# Reading a Nanobody Interface, One Edit at a Time

The surface this nanobody covers is a mix: a greasy patch in the middle, charged helix residues along one side, and a loop at the edge. It belongs to the N-terminal domain of a type II secretion system protein, GspE, from unclassified Candidatus Melainabacteria. GspE proteins are the ATPases that power type II secretion.

Target sequence: MTTKKYLLGEILISLGVLTEVQLNLALKKQEEMDAQGKEHKPIGQILLEHGFISPNDLIEAIKIQTKQKEPI

Starting nanobody sequence: QVQLQESGGGLVQAGGSLRLSCAGSGRTSSIVITAWFRQAPGKEREFVSSIDWSDGSTVYRDSVKGRFTIARDNAANAVYLQMNSLKPEDTAVYYCAAILRGSRDNYWGQGTQVTVSS

Predicted structure:
Amino acid sequence: MTTKKYLLGEILISLGVLTEVQLNLALKKQEEMDAQGKEHKPIGQILLEHGFISPNDLIEAIKIQTKQKEPI
Amino acid sequence: QVQLQESGGGLVQAGGSLRLSCAGSGRTSSIVITAWFRQAPGKEREFVSSIDWSDGSTVYRDSVKGRFTIARDNAANAVYLQMNSLKPEDTAVYYCAAILRGSRDNYWGQGTQVTVSS
Repeated sequence: MTTKKYLLGEILISLGVLTEVQLNLALKKQEEMDAQGKEHKPIGQILLEHGFISPNDLIEAIKIQTKQKEPI
Repeated sequence: QVQLQESGGGLVQAGGSLRLSCAGSGRTSSIVITAWFRQAPGKEREFVSSIDWSDGSTVYRDSVKGRFTIARDNAANAVYLQMNSLKPEDTAVYYCAAILRGSRDNYWGQGTQVTVSS
């Protein structure tokens, strides 16, 4: 497994507000958009737009991600 | 709640075609993505294709690009997977899955067998 401490999608899964299937499908959509030359859209925005997470979920995950930038 | 039923599987010779159907019932208005996955014996389940109900965009695994087409019927709660130029390596049980807005539950069909003989 890759580094989980800094990945927003993994934090959302650990919070129980997002499933691995939902994250994988959103990442595939992001990859396809990038491949088509469209403006890069952050994964959190894709998740919000599809209603897979709420704005509060995203805020909580960002708070956790920010604290993990200072590893023990 | 959503119930999904796959159909259209079967036995076909290499180079042939099949059309899979994923029919939805229940609260299908909340579906935002329908996807096809497949699993061959002794292998992990793998992504095949998806369609986003909000904008109609599609994604395909590389090995099926140009051979498979996913489409949604606007009037029905159904999604189709047209599979052309089938190869023996496409042999698997095919599952459809639905992802609903605001739900942490993913809904799966029972699977339909696709067997491609050489």

Residues are counted straight along each chain, not by an antibody numbering scheme. On the target, V21, L25 and F52 supply most of the grease. K28, K29 and E32 bring charge, H50 and G51 sit beside F52, and G16, V17 and T19 form the loop edge. The nanobody meets them with all three CDRs and a few framework residues.

Both the structures and the binding outcomes here are computed from modelled complexes; nothing has been measured. Each round tests one or more edits on the parent sequence, the best version so far. Edits predicted to improve it are carried forward, and the rest are dropped.

## Round 1: position 35

What happens with A35→S in CDR1? The binder's A35 is a small, nonpolar residue resting against the target's L25.

Result: the edit is predicted to be strongly damaging, and A35 stays. The model no longer settles on a reliable placement for the binder. A likely reason is that serine puts a polar hydroxyl against a greasy leucine.

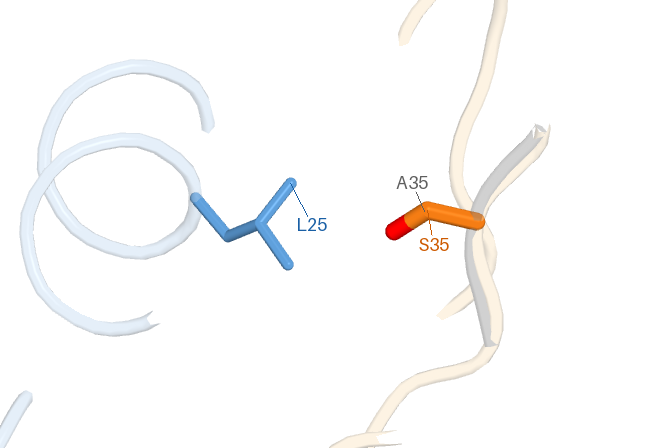
Close-up of A35→S laid onto the earlier design's pose, with the old side chain in gray, the new one in orange and the target's L25 in blue. Throughout, dashed lines are the polar contacts of just the one model drawn; some don't hold up in repeat predictions, and the text doesn't count them.

## Round 2: position 103

Can CDR3 take S103→I? The binder's S103 uses its backbone, not its side chain, to hydrogen-bond with the target's Q22.

Result: I103 underperforms the parent sequence by a wide margin in silico, so S103 is kept. No dependable pose emerges. Isoleucine still has a backbone, so the trouble may lie in its larger, greasy side chain.

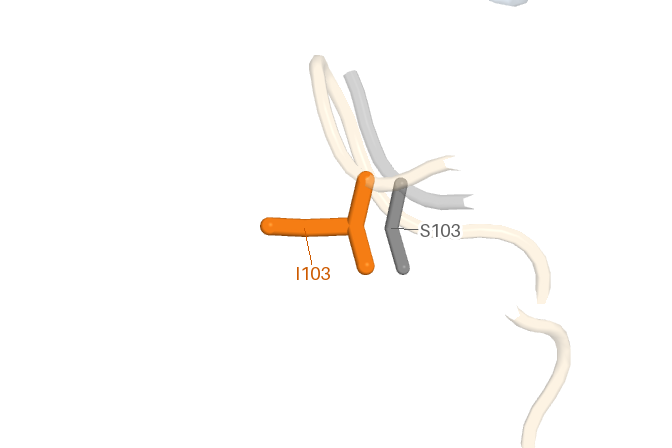
Close-up of S103→I, with no target residue close enough to be drawn.

## Round 3: position 52

How much does the side chain at CDR2 position 52 matter? The edit is D52→G. The binder's D52 forms a salt bridge with the target's K29, and it both hydrogen-bonds to and packs against H50.

Result: affinity is expected to fall sharply, and the edit is dropped. The binder loses its well-defined position in the model. Glycine has no side chain to replace either polar contact, which probably explains much of the loss.

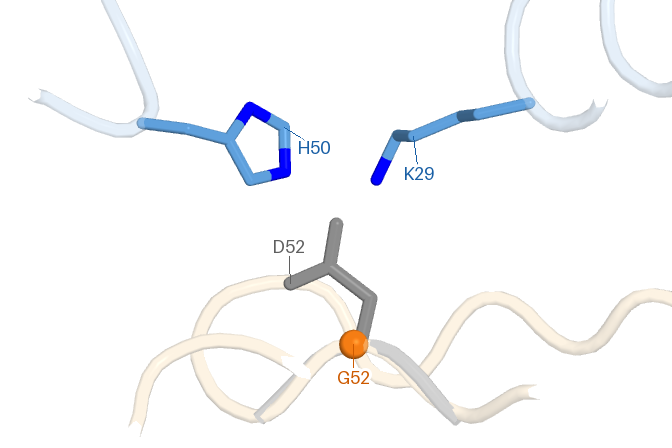
Close-up of D52→G laid onto the earlier design's pose, with the target's K29 and H50.

## Round 4: position 106

What does a negative charge do at the end of CDR3? The edit is N106→D. The binder's N106 hydrogen-bonds to the target's T19 and packs against T19 and V21.

Result: the edit is predicted to strengthen binding, and D106 joins the parent sequence. D106 keeps every contact N106 had, while the salt bridge between the binder's K65 and the target's E32 disappears. These contacts don't explain the gain.

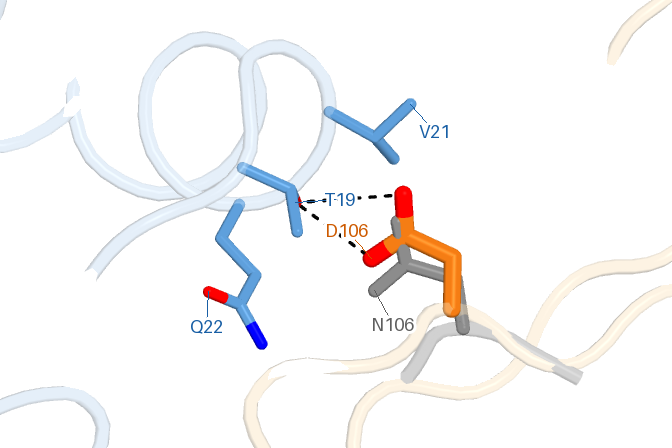
Close-up of N106→D, with the target's T19, V21 and Q22.

## Round 5: position 57

Does CDR2 do better with a small polar residue or a large aromatic one? The edit is S57→F. The binder's S57 makes a hydrogen bond to the target's K29.

Result: F57 outperforms the parent sequence in silico and is carried forward. It gives up the hydrogen bond but lies against K29, E32, M33, Q36 and K38 of the target. The K65–E32 salt bridge returns, while D52 loses its packing on K29 and R101 its packing on H50. The broad contact of a large aromatic ring is a plausible source of the gain.

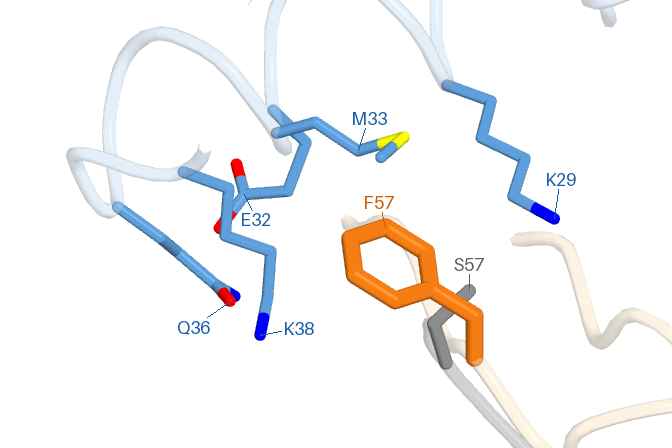
Close-up of S57→F, with the target's K29, E32, M33, Q36 and K38.

## Round 6: position 102

Is glycine needed at CDR3 position 102? The edit is G102→Q. The binder's G102 pairs with the target's G51, backbone to backbone.

Result: the edit is predicted to be tolerated, with no clear change, so G102 stays. The backbone hydrogen bond survives, and the binder's I99 gains contact with V21. Because the bond doesn't depend on a side chain, it is reasonable that glutamine can keep it.

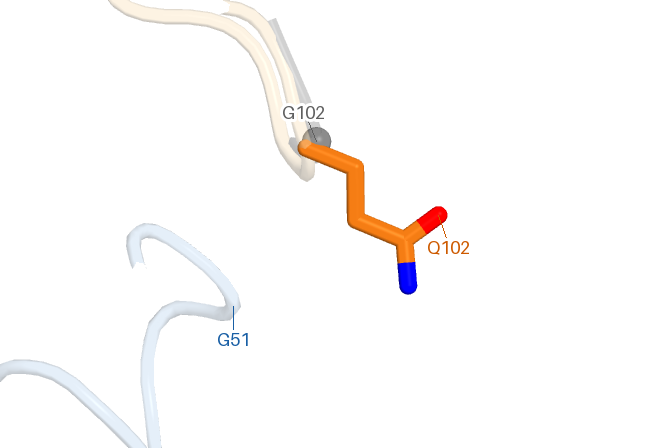
Close-up of G102→Q, with the target's G51.

## Round 7: position 33

What does trimming a CDR1 side chain do? The edit is I33→V. The binder's I33 packs against the target's L25, H50 and F52.

Result: predicted binding is about level with the parent sequence, and I33 is retained. V33 reaches only F52, as might be expected of a smaller side chain, while D106 gains a hydrogen bond to Q22. That new bond may offset the lost packing.

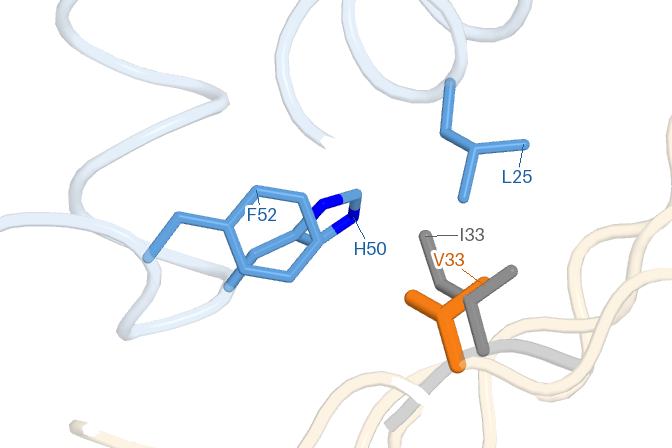
Close-up of I33→V, with the target's L25, H50 and F52.

## Round 8: positions 32 and 104

How does the interface respond to two edits together, V32→L in CDR1 and R104→V in CDR3? The binder's V32 packs on the target's H50 and F52. R104 packs on V17, hydrogen-bonds to the backbone of G16 and, in the current parent sequence, forms a salt bridge with the target's D57.

Result: the pair is predicted to weaken binding, and neither edit is kept. L32 touches only F52, and V104 only V17. Valine can't replace arginine's charge, which may contribute, but this round can't divide the loss between the two edits.

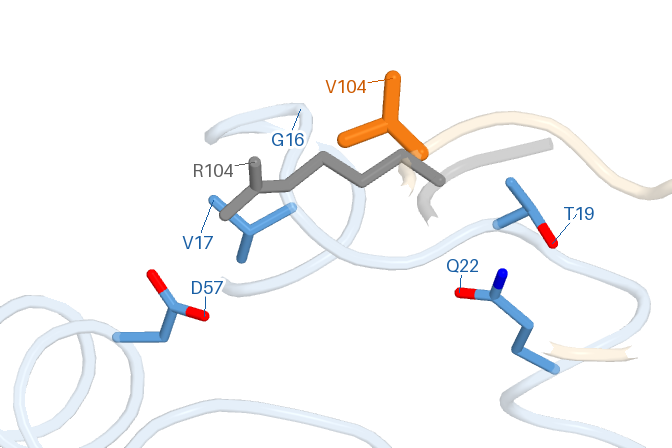
Close-up of R104→V, with the target's G16, V17, T19, Q22 and D57.

## Round 9: position 55

Can an aromatic residue stand in for an acid elsewhere in CDR2? The edit is D55→Y. The binder's D55 forms a salt bridge with the target's K29.

Result: the edit is predicted to be severely damaging, and D55 remains. The modelled complex loses its clear arrangement. Tyrosine carries no negative charge to pair with the lysine, a likely part of the problem.

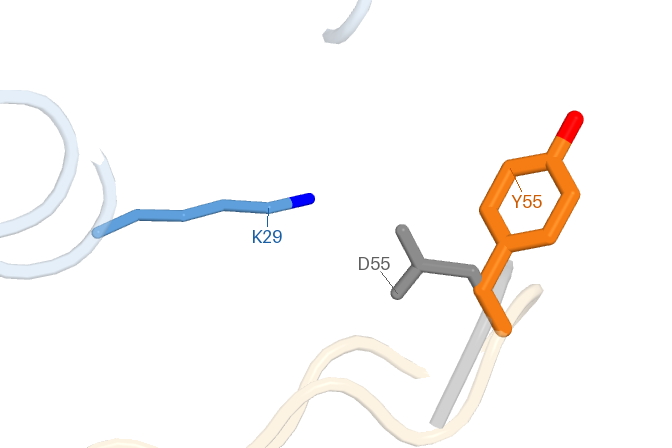
Close-up of D55→Y laid onto the earlier design's pose, with the target's K29.

## Round 10: positions 99 and 105

What do two conservative CDR3 edits do together, I99→L and D105→E? The binder's I99 packs on the target's Q22, L25 and F52, while D105 makes only slight contact with Q22.

Result: together they are predicted to be advantageous, and both enter the parent sequence. L99 keeps the contacts of I99 and adds V21, whereas E105 has no lasting contact with the target. V32 loses its packing on F52, and R104 its salt bridge with D57. The wider greasy contact of L99 may help, but the edits were never tested apart.

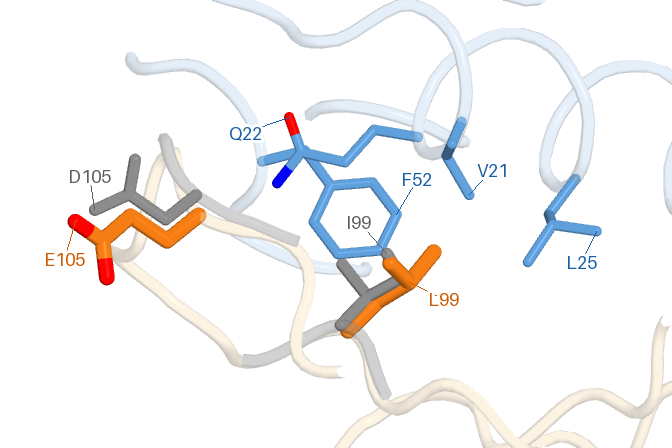
Close-up of I99→L and D105→E, with the target's V21, Q22, L25 and F52.

## Round 11: position 52 again

Can histidine do the work of aspartate? The edit is D52→H. The binder's D52 still forms its salt bridge with the target's K29 and its hydrogen bond to H50.

Result: H52 performs about as well as D52 in silico, so the parent sequence is unchanged. It keeps a hydrogen bond to H50 and packs against K29, and V32 regains F52. Those contacts may make up for the missing salt bridge.

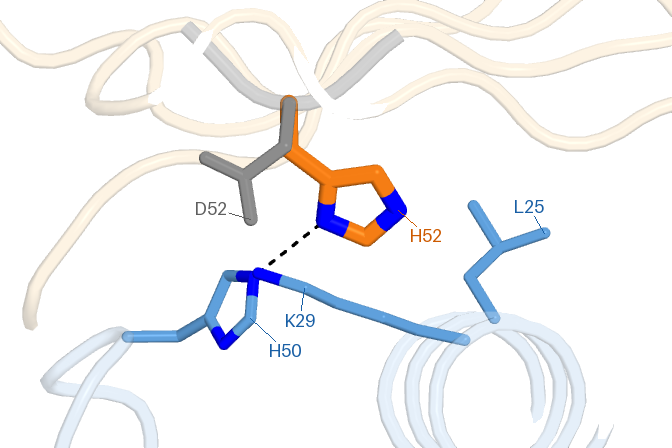
Close-up of D52→H, with the target's L25, K29 and H50.

## Round 12: position 32 alone

What does V32→L do on its own? In the current parent sequence, the binder's V32 packs on the target's H50.

Result: the edit is predicted to weaken binding greatly, and V32 stays. Yet L32 touches both H50 and F52, more than valine does. The contacts don't account for the drop.

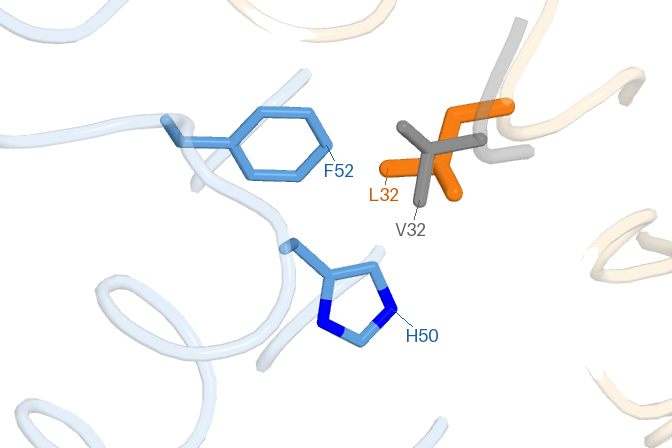
Close-up of V32→L, with the target's H50 and F52.

## Round 13: position 99 again

Would an aromatic ring suit the greasy patch? The edit is L99→F. The binder's L99 packs on the target's V21, Q22, L25 and F52.

Result: there is no clear predicted change, and L99 stays. F99 holds V21, L25 and F52 but not Q22. Around it, V32 gains F52 and R104 gains T19, while A35 loses L25 and D106 loses its contacts with T19. Phenylalanine is also large and greasy, which fits its being tolerated.

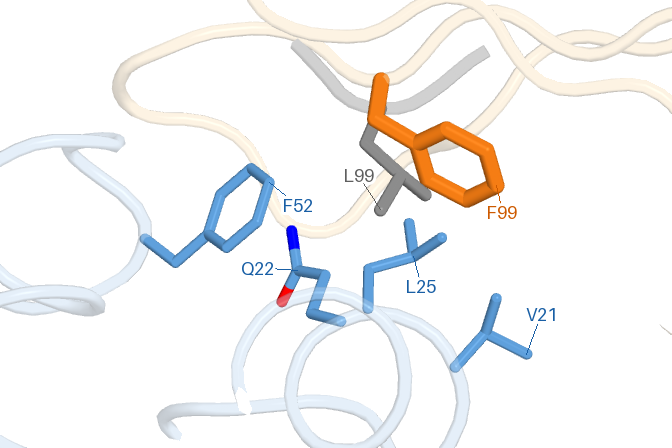
Close-up of L99→F, with the target's V21, Q22, L25 and F52.

## Round 14: position 52, charge reversed

What if position 52 turns positive? The edit is D52→R, replacing the binder residue that pairs with the target's K29 and hydrogen-bonds to H50.

Result: R52 falls far behind the parent sequence in silico and is dropped. The model finds no trustworthy pose. Arginine and K29 are both positively charged, so repulsion probably replaces attraction.

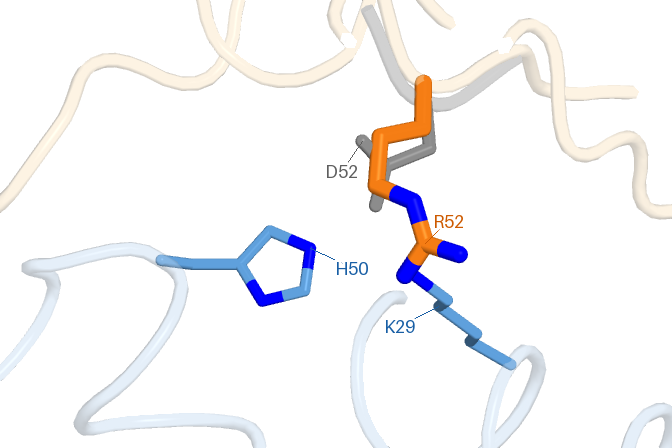
Close-up of D52→R laid onto the earlier design's pose, with the target's K29 and H50.

## Round 15: position 32, aromatic

Is there room for a larger residue at CDR1 position 32? The edit is V32→Y, where the binder's V32 packs on the target's H50.

Result: a large loss of affinity is expected, and valine is kept. The binder's placement becomes uncertain. Tyrosine is much bulkier than valine, so poor fit is a reasonable guess.

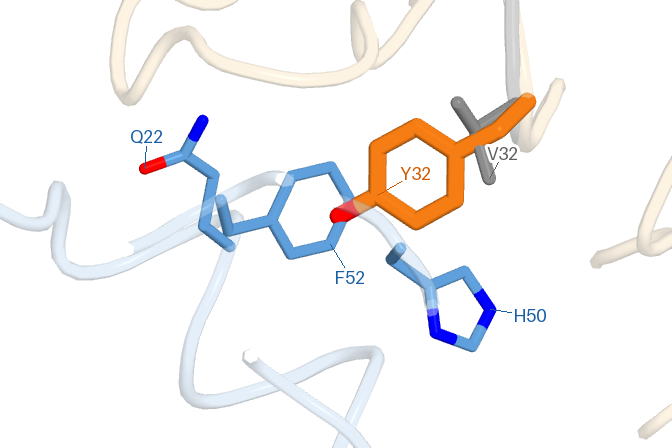
Close-up of V32→Y laid onto the earlier design's pose, with the target's Q22, H50 and F52.

## Round 16: positions 99 and 100

How does CDR3 respond to L99→Q and L100→F together? The binder's L99 packs on the target's V21, Q22, L25 and F52, while its neighbor L100 only grazes Q22 and F52.

Result: the pair is predicted to be highly damaging, and neither edit is adopted. No stable arrangement appears in the model. Polar glutamine is a poor match for a greasy patch, though the share owed to each edit is unknown.

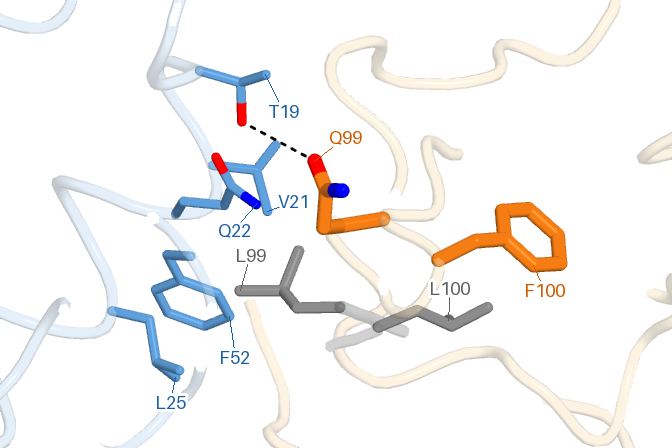
Close-up of L99→Q and L100→F, with the target's T19, V21, Q22, L25 and F52.

## The best design

The overall best is the parent sequence left after Round 10, with S57→F, I99→L, D105→E and N106→D. It is predicted to bind far better than the starting nanobody.

Final nanobody sequence: QVQLQESGGGLVQAGGSLRLSCAGSGRTSSIVITAWFRQAPGKEREFVSSIDWSDGFTVYRDSVKGRFTIARDNAANAVYLQMNSLKPEDTAVYYCAALLRGSREDYWGQGTQVTVSS

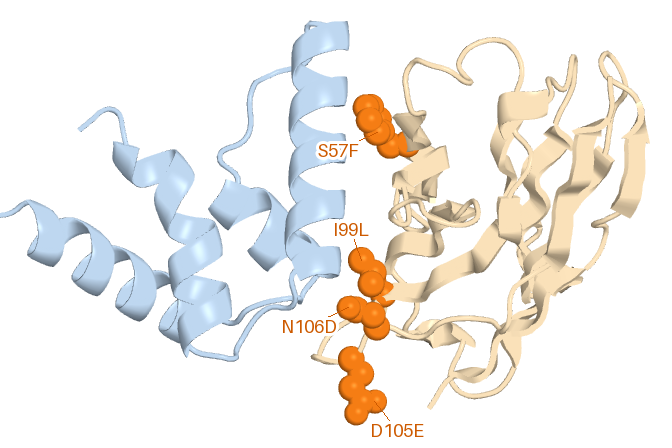
The whole final complex, with the target in pale blue, the binder in pale orange and the side chains that differ from the start as orange spheres.

## What this target wants from a binder

The predictions favor a greasy center on the binder. Position 99 wants a large nonpolar side chain against V21, L25 and F52: leucine and phenylalanine score alike, while glutamine fails in company with another edit. Position 33 accepts isoleucine or valine. Position 35 favors small, nonpolar alanine over serine, and position 32 favors valine over leucine or tyrosine, for reasons the contacts only partly suggest.

Around K29 and H50, polar chemistry matters. Position 52 works with aspartate or histidine, but not with glycine or arginine. Position 55 favors aspartate over tyrosine, the only alternative tried. Next to them, position 57 gains from phenylalanine, which spreads over the helix from K29 to Q36 and reaches K38.

In CDR3, aspartate is preferred to asparagine at position 106, though its contacts don't show why. The backbone bond at position 102 survives a change of side chain, but position 103 doesn't accept isoleucine. Arginine at position 104 looks worth keeping, with some doubt, since its replacement was tested only alongside V32→L. The value of glutamate at position 105 is equally unsettled.

The main things to avoid are polar groups facing L25, positive charge facing K29, and added bulk at positions 32 and 103.